The surface that this nanobody covers on the bacterial flagellar protein FlaF is mostly helical, with adjoining loops, and it mixes hydrophobic and charged side chains.

FlaF, the target: MQEATDAYTKVGKITRTPRDLEASLLLKAASQLQSIKDNWGSESEKLEEALLYNRKLWTIFMSTITQADNPMPIDVKNNIASLGAFVLHQTLVVQNGPGTSDMLTSLISINRELAAGLHASAA

The starting nanobody: EVQLVESGGGLVQPGGSLRLSCVGSGRISDILFMGWYRQAPGQEPEFLARIIVDGDIDYADSVKGRFTISRDLAKSTVYLQMDYLKPEDTAVYYCNALLFLSGREAWGQGTQVTVSS

The predicted pose of the binder on its target:
């Protein structure tokens, strides 16, 4: 009872800002790809799902930053657009024949770098 | 832009249940989360629950265990199942959504929930 009550009262608390949530989604995608990279022989069957998750996320990012009414600074929008263009292209390359696990490295690092930037700008 | 329309409010006895619905339209593909707030007269809005685009769910402590948020992606609809309702749950319930990378929010018109014997 006490243990369940303590866990229950803590579970409903909201502490994550929108930027932290965005960063956590990027990090989740990076973690899925990292696991596949590290366990290539045993987890490569999960690759398509992980690529799809990451592609959907970046498609949303590209959609929202191209809206004229999005208030982010233009230099930030341009940077995200450039990263997104690369991510979407690299995803197609991996989907058409991944070859080796090293092809995932840039997708993983881009997500981690953007997530770090979003955490630093969390308001 | 995103438009949100709530429905399902009404009068219910203490201990009863209601299910609220929130239908989204417009730029719904850009939504980071959808969720529910409530506001009693003269009080600040109170967060209740949200469902994040990846399916993760946050609940306020005050409603954990009694309220359940869910969604139907095909209908662009988010639900709030409210069980074991108390007179203290009487309020206008609002659906909201927040868009990725902009901080822009959309709000519905609100639906009244009244818990009274």
């Amino acid at each position: 009872m006490q243990e369940a009550t303590d866990a229950y009262t803590k579970v409903g608390k909201i502490t994550r800002t929108p930027r932290d949530l965005e960063a956590s989604l990027l990090l989740k995608a990076a973690s899925q790809l990292q696991s596949i990279k590290d366990n290539w022989g045993s987890e490569s069957e999960k690759l398509e799902e992980a690529l799809l998750y990451n592609r959907k996320l970046w498609t949303i990012f590209m959609s929202t930053i191209t809206q004229a009414d999005n208030p982010m600074p233009i230099d930030v929008k341009n940077n995200i657009a450039s990263l997104g263009a690369f991510v979407l292209h690299q995803t197609l390359v991996v989907q058409n024949g991944p070859g080796t696990s090293d092809m995932l490295t840039s997708l993983i690092s881009i997500n981690r770098e953007l997530a770090a930037g979003l955490h630093a700008s969390a308001a | 832009e995103v438009q949100l329309v709530e429905s399902g409010g009404g009068l219910v006895q203490p201990g009863g249940s209601l299910r609220l619905s929130c239908v989204g339209s417009g730029r719904i593909s850009d939504i980071l989360f959808m969720g529910w707030y409530r506001q009693a007269p003269g009080q600040e809005p109170e967060f209740l629950a949200r469902i994040i685009v990846d399916g993760d769910i946050d609940y306020a402590d005050s409603v954990k265990g009694r309220f359940t948020i869910s969604r139907d992606l095909a209908k662009s609809t988010v639900y709030l199942q409210m069980d074991y309702l108390k007179p203290e749950d009487t309020a206008v319930y609002y659906c909201n959504a927040l868009l990725f990378l902009s901080g822009r929010e959309a709000w519905g018109q609100g639906t009244q929930v009244t818990v009274s014997s």

All structures and outcomes here are computed, with each verdict drawn from a predicted interface rather than an experiment. Numbering runs sequentially along each chain and follows no antibody scheme. Each design is made from and compared with the current lead, initially the starting nanobody.

Q: Is the F33I/R50I variant predicted to hold onto the target as well as before?

A: No, far less well. In the current lead, Phe33 of CDR1 rests against target Leu21, and Arg50 of CDR2 hydrogen-bonds to the backbone of target Arg16, despite their like charges. Isoleucine supplies neither the ring nor the side-chain donor, which may explain why the variant has no reliable placement.

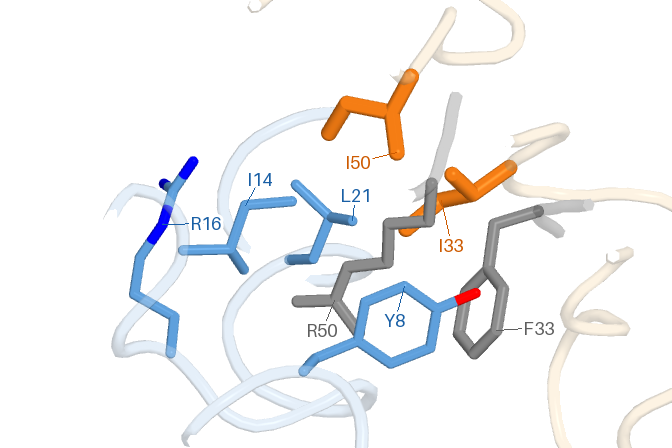
F33I/R50I near target Arg16 and Leu21, with old side chains gray, new ones orange and target residues blue. In every panel, a dashed line is a polar contact in that particular model; some don't hold up in repeat predictions, and the text doesn't count them.

Q: Is the target expected to be bound less tightly after L32N/L101Y?

A: Yes, much less tightly. Binder Leu32 lies against target Pro18, Leu21 and Glu22, while Leu101 of CDR3 nestles among target Glu22, Phe61, Thr64 and Leu118. No trustworthy pose emerges. Asparagine may be too polar for the first site, or tyrosine too large for the second.

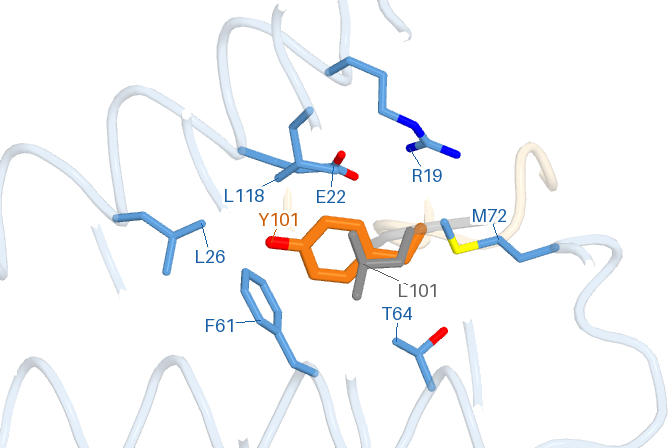
L101Y overlaid on the lead's pose, among target Glu22, Phe61, Thr64 and Leu118.

Q: What's the predicted binding outcome of F33L/Y59I/F100Y/S102R?

A: A large reduction. Binder Phe100 sits on a hydrophobic patch of target Leu25, Leu57, Ile60 and Phe61, where an added hydroxyl could be costly to bury. The binder also gives up its Phe33 ring, whereas its Tyr59 and Ser102 have little contact to lose. The new pose is uncertain, and no single mutation can be blamed.

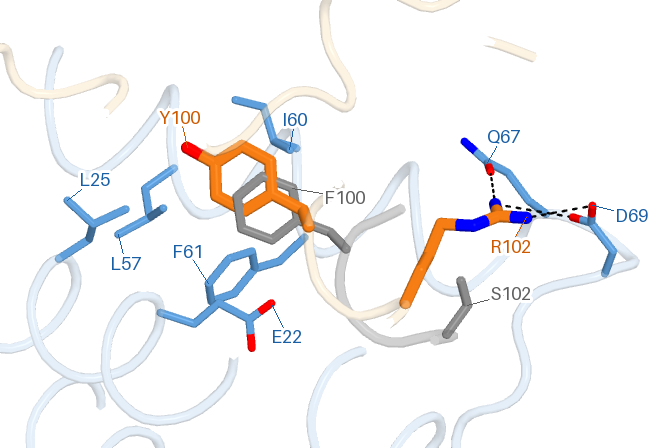
F100Y/S102R with target Leu25, Leu57, Ile60, Phe61 and Asp69.

Q: Plainly, does R50V/S102L help or harm modelled binding?

A: It harms it greatly, leaving no dependable pose. Valine cannot reproduce binder Arg50's hydrogen bond to the target Arg16 backbone. Binder Ser102 only grazes target Thr64, Asn70 and Pro71, and a larger leucine might crowd that edge.

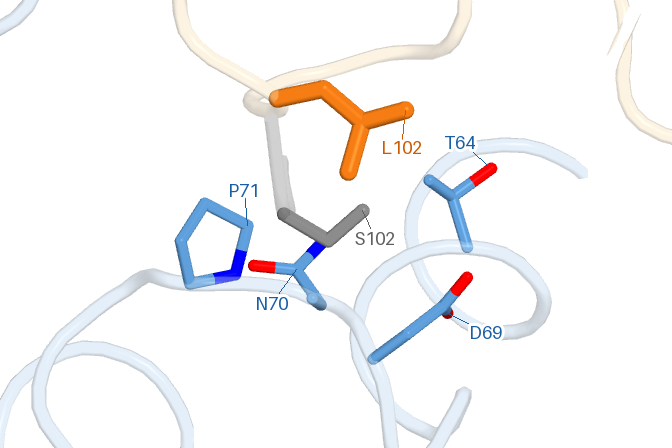
S102L beside target Thr64, Asp69, Asn70 and Pro71.

Q: Does the R27T/L101I variant keep its predicted grip on the target?

A: No, it holds on far less well. Binder Arg27 touches target Gln67 and forms a salt bridge with target Asp69; threonine does neither. Binder Ile101 still meets target Phe61 and Thr64, but trades Leu118 for Met72, and its backbone bond to target Asn70 gives way to one with Arg19. New contacts elsewhere, with target Ala4 and Val11, apparently cannot compensate.

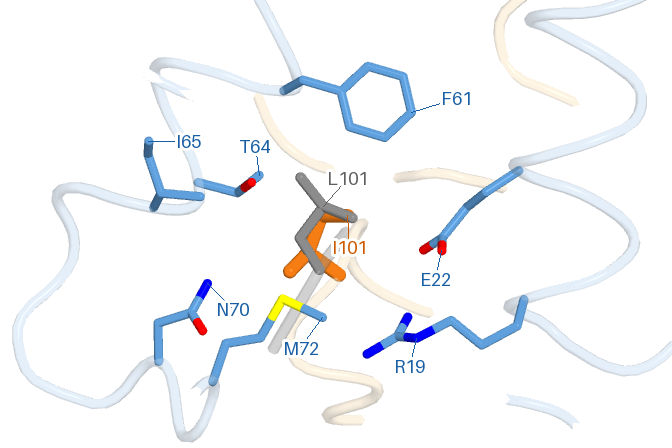
L101I among target Arg19, Phe61, Thr64, Asn70 and Met72.

Q: Will the target be bound less tightly in the model after R50H/D58S/F100M/L101F?

A: Yes, far less tightly. Serine removes the charge that pairs binder Asp58 with target Arg16, histidine shortens the reach of binder position 50, and both central CDR3 side chains change shape. With no credible pose, these possible causes stay entangled.

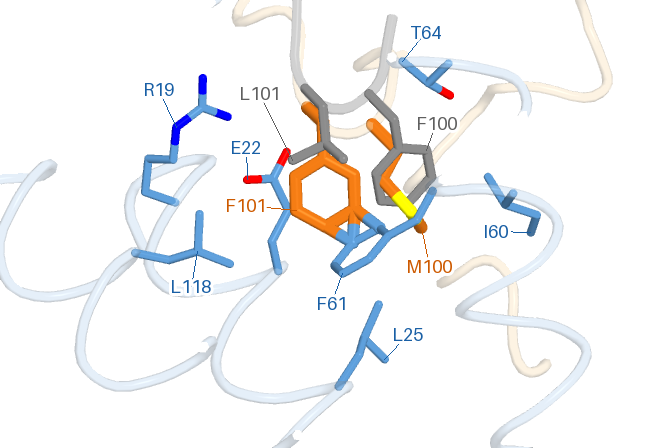
F100M/L101F with target Leu25, Ile60, Phe61 and Leu118.

Q: What's the computed binding outcome of F33Y/R50E?

A: A reduction. Glutamate might seem a natural partner for target Arg16, yet binder Glu50 hardly reaches it and the backbone hydrogen bond disappears. Binder Tyr33 only brushes target Leu21. The nanobody shifts, gaining a salt bridge from its Asp56 to target Lys28 but losing the contacts of its Asp30 and Leu32 with target Ser63 and Pro18.

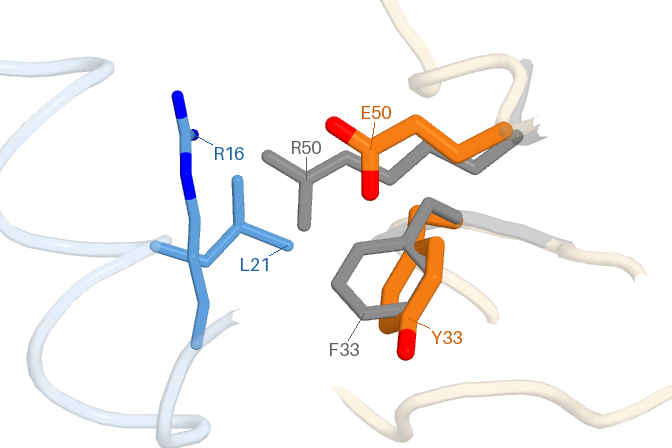
F33Y/R50E near target Arg16 and Leu21, with the old binder overlaid on the new pose.

Q: Is S29A/D54S/D58N/S102A predicted to help or harm binding?

A: It harms it severely, and the nanobody has no clear placement. Both original serines make only glancing contact. The likelier cost is neutralizing binder Asp54 and Asp58, which form salt bridges with target Lys28 and Arg16, respectively.

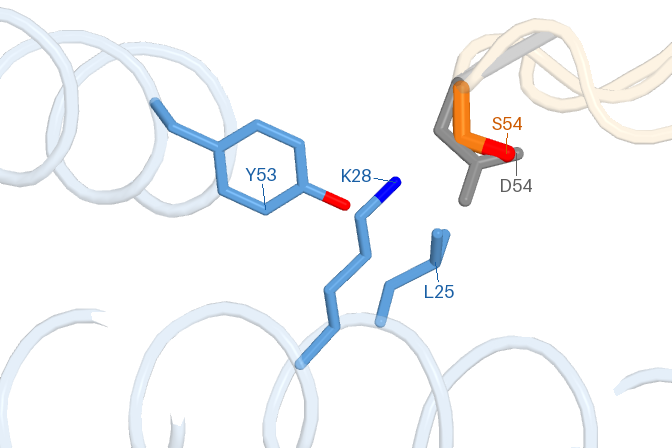
D54S overlaid on the lead's pose, beside target Leu25, Lys28 and Tyr53.

Q: Is the D54Q/D56N/Y59F/L99W variant expected to hold on as well as the current lead?

A: No, much less well. Amides replace the binder acids that pair with target Lys28 and Arg16, plausibly weakening the attraction. Tryptophan also adds bulk where binder Leu99 just skims target Glu22. The resulting pose is too uncertain to interpret.

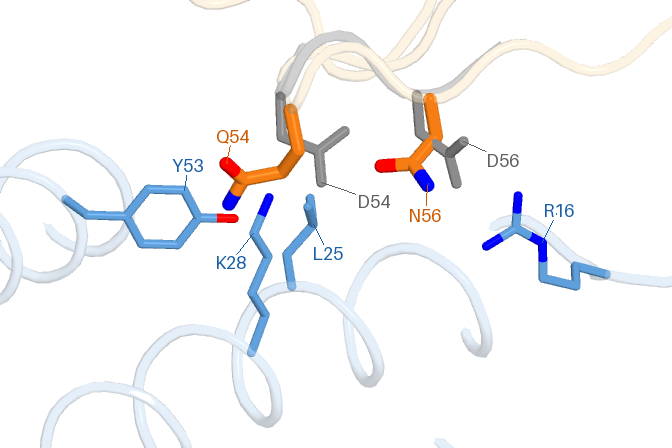
D54Q/D56N overlaid on the lead's pose, near target Arg16 and Lys28.

Q: Is the target predicted to be bound less tightly after D56E?

A: No, about equally tightly. Binder Glu56 keeps the salt bridge to target Arg16, suggesting that either acid's length will serve here. The starting nanobody remains the current lead.

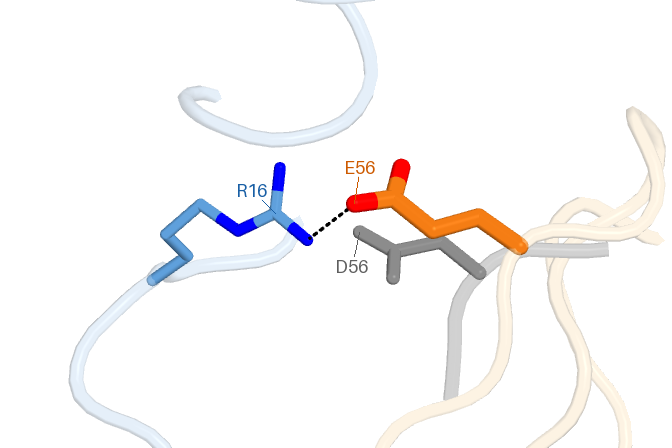
D56E beside target Arg16.

Q: What's the modelled binding outcome of D30L/R104L?

A: An improvement. In CDR1, position 30 exchanges a hydrogen bond to target Ser63 for packing against target Thr64 and Gln67. In CDR3, position 104 loses its salt bridge and hydrogen bond to target Asp69 but still leans on it. Nonpolar packing may be worth more here than polar bonds that compete with water, though neither mutation is tested alone. Both carry forward into the current lead.

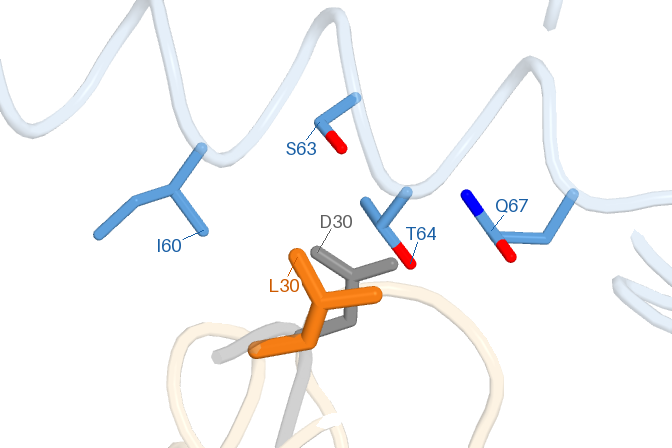
D30L with target Ile60, Ser63, Thr64 and Gln67.

Q: In plain terms, does D58K/L101R help or harm predicted binding?

A: It harms it badly, and no convincing pose remains. Lysine puts a positive charge where binder Asp58 pairs with target Arg16, and arginine brings another to the niche by target Phe61 and Leu118. Repulsion or charge burial could each be responsible.

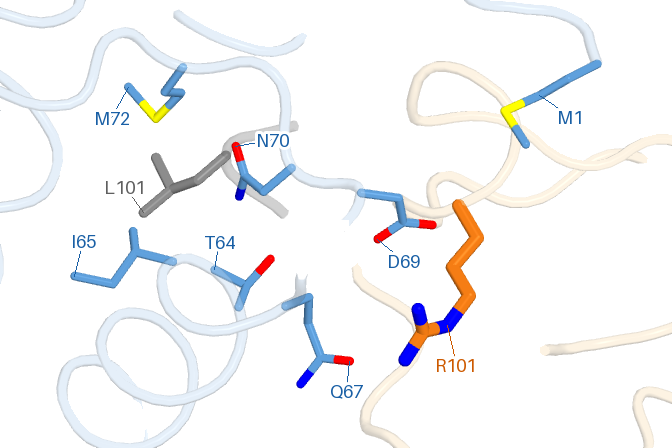
L101R overlaid on the lead's pose, near target Thr64, Asp69, Asn70 and Met72.

Q: Does the G103Y variant still hold on as well in the model?

A: No, less well. Neither glycine nor tyrosine at this CDR3 position makes lasting contact with the target, but binder Leu101 loses touch with target Leu118. Glycine may permit a loop shape that seats that leucine fully.

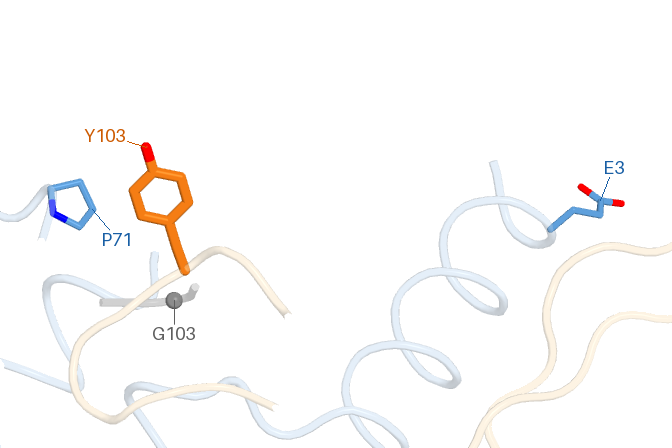
G103Y near target Glu3 and Pro71.

Q: Should we expect the target to be bound less tightly after D58E/E105S?

A: Yes, less tightly. Binder Glu58 preserves the salt bridge with target Arg16, while Ser105 in CDR3 drops the hydrogen bond that glutamate makes to target Thr5. That loss may matter in this setting, although the longer acid could also contribute.

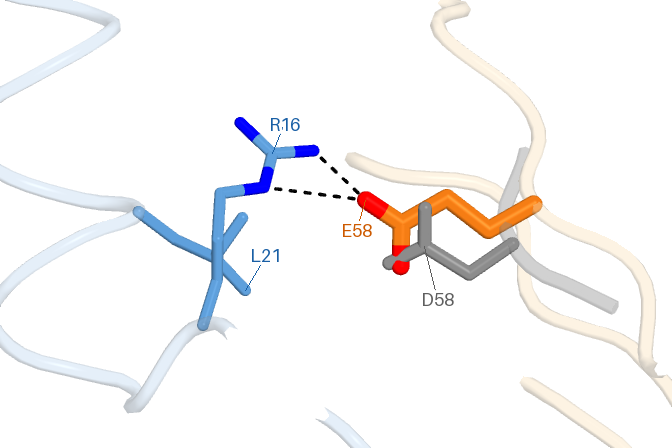
D58E beside target Arg16 and Leu21.

Q: What's the predicted binding outcome of L30M/I52T/D54F/L101Q?

A: A large reduction, with no settled pose. Binder Ile52, against target Leu21, and binder Leu101, against target Phe61 and Leu118, both become more polar. Phenylalanine cannot keep binder Asp54's salt bridge to target Lys28, and methionine replaces the leucine beside target Thr64 and Gln67. Several losses probably add up.

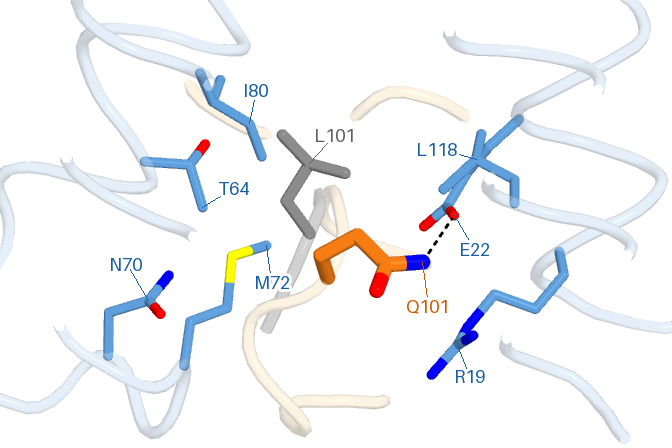
L101Q among target Glu22, Thr64, Met72, Ile80 and Leu118.

Q: Does R50W/D56P help or harm computed binding?

A: It harms it greatly. Both original side chains engage target Arg16, one through its backbone and one through its charge. Tryptophan is bulky and proline may distort CDR2, though the variant cannot be placed reliably enough to tell.

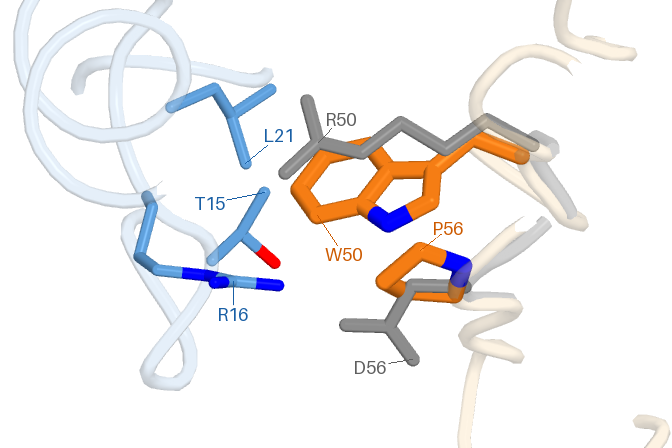
R50W/D56P overlaid on the lead's pose, near target Thr15, Arg16 and Leu21.

Q: Is the D56E/D58E/L98E/E105S variant predicted to hold on as well as before?

A: Yes, and even better. Binder Glu56 and Glu58 keep their salt bridges to target Arg16, and Glu98 of CDR3 lies against target Pro18 as leucine does. The bond to target Thr5 goes, while framework Phe47 gains contact with target Thr15.

Since D58E/E105S by itself fares worse, adding D56E/L98E makes the difference. Extra negative charge may suit a target stretch bearing Arg16 and Arg19, but the contacts do not establish this. All four mutations enter the current lead.

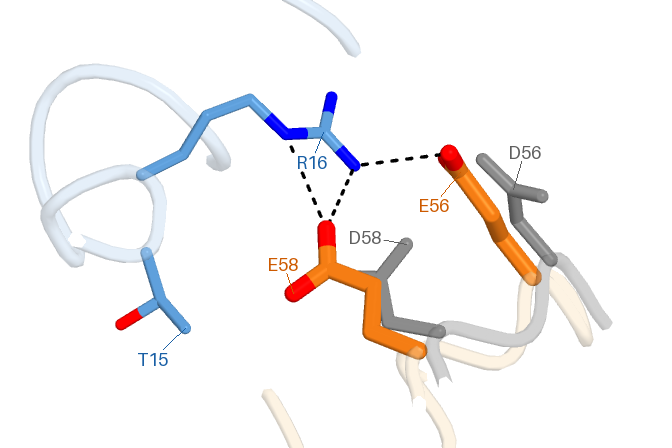
D56E/D58E beside target Thr15 and Arg16.

Q: Will the target be bound less tightly in the model after V53Y?

A: No, more tightly. Val53 of CDR2 scarcely reaches target Leu25, whereas tyrosine settles against both Leu25 and Ile60. The larger ring probably covers more of the hydrophobic patch that binder Phe100 also uses, outweighing the lost packing of binder Arg27 and Phe47 against target Gln67 and Thr15. V53Y joins the current lead.

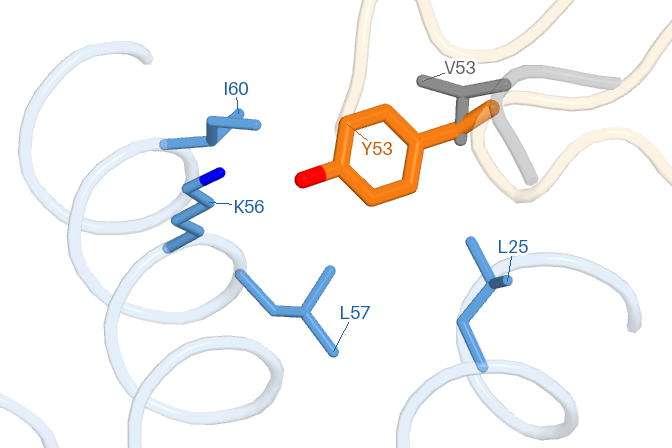
V53Y with target Leu25, Lys56, Leu57 and Ile60.

Q: What's the expected binding outcome of L104K?

A: No meaningful shift. Binder Leu104 touches target Asp69 and Pro71; lysine keeps the proline contact and forms a salt bridge with the aspartate. Binder Arg27 also regains packing against target Gln67. The cost of stripping water from the charges may cancel these gains, and leucine stays.

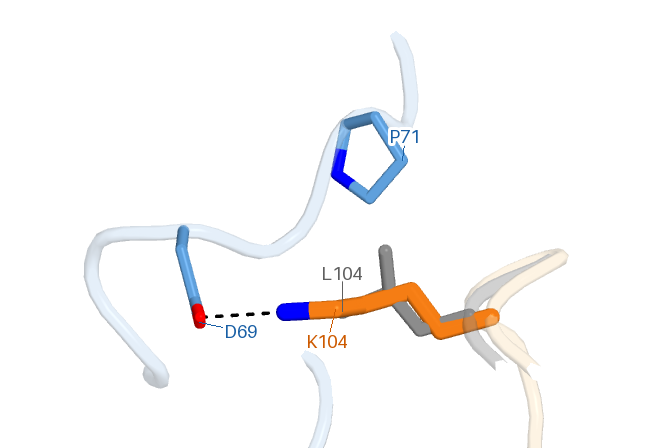
L104K beside target Asp69 and Pro71.

The best design overall carries D30L/V53Y/D56E/D58E/L98E/R104L/E105S. It has a confidently modelled interface and is predicted to bind far better than the starting nanobody.

Its sequence: EVQLVESGGGLVQPGGSLRLSCVGSGRISLILFMGWYRQAPGQEPEFLARIIYDGEIEYADSVKGRFTISRDLAKSTVYLQMDYLKPEDTAVYYCNAELFLSGLSAWGQGTQVTVSS

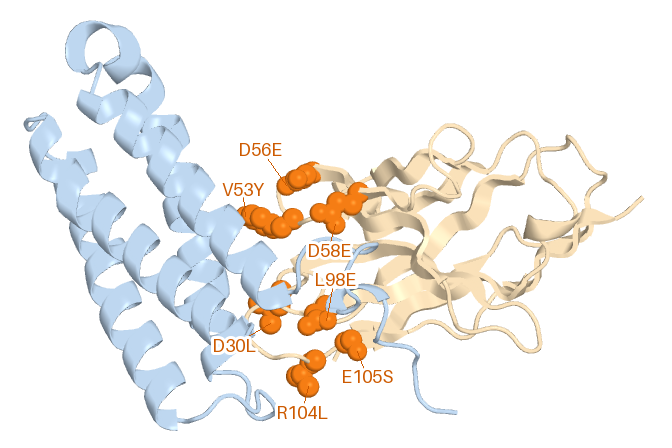
The final complex, with FlaF pale blue, the nanobody pale orange and side chains that differ from the start as orange spheres.

Against FlaF, the predictions favor a hydrophobic center. Binder Phe100 covers target Leu25, Leu57, Ile60 and Phe61, and binder Leu101 reaches target Phe61 and Leu118, with both anchored by backbone hydrogen bonds. Tyrosine at binder position 53 extends that coverage and is the only gain traced to a single mutation. Binder Leu32, Phe33 and Ile52 gather around target Leu21.

Around this center, the predictions favor acids facing the target's basic residues: binder Asp54 toward target Lys28, and acids at binder positions 56 and 58 toward target Arg16, whose backbone accepts a hydrogen bond from binder Arg50. Leucines at binder positions 30 and 104 are favored as a pair, although 104 also accepts lysine, and binder Glu98 is supported only in combination.

The models argue against neutralizing or reversing the CDR2 acids, replacing binder Arg50 merely because a like charge is near, or putting a large ring in place of binder Gly103. Every design that alters binder Phe33, Phe100 or Leu101 also loses predicted binding, even with conservative replacements. Those mutations always come with others, so their individual costs are unknown, but the cautious choice is to keep these side chains and add packing beside them.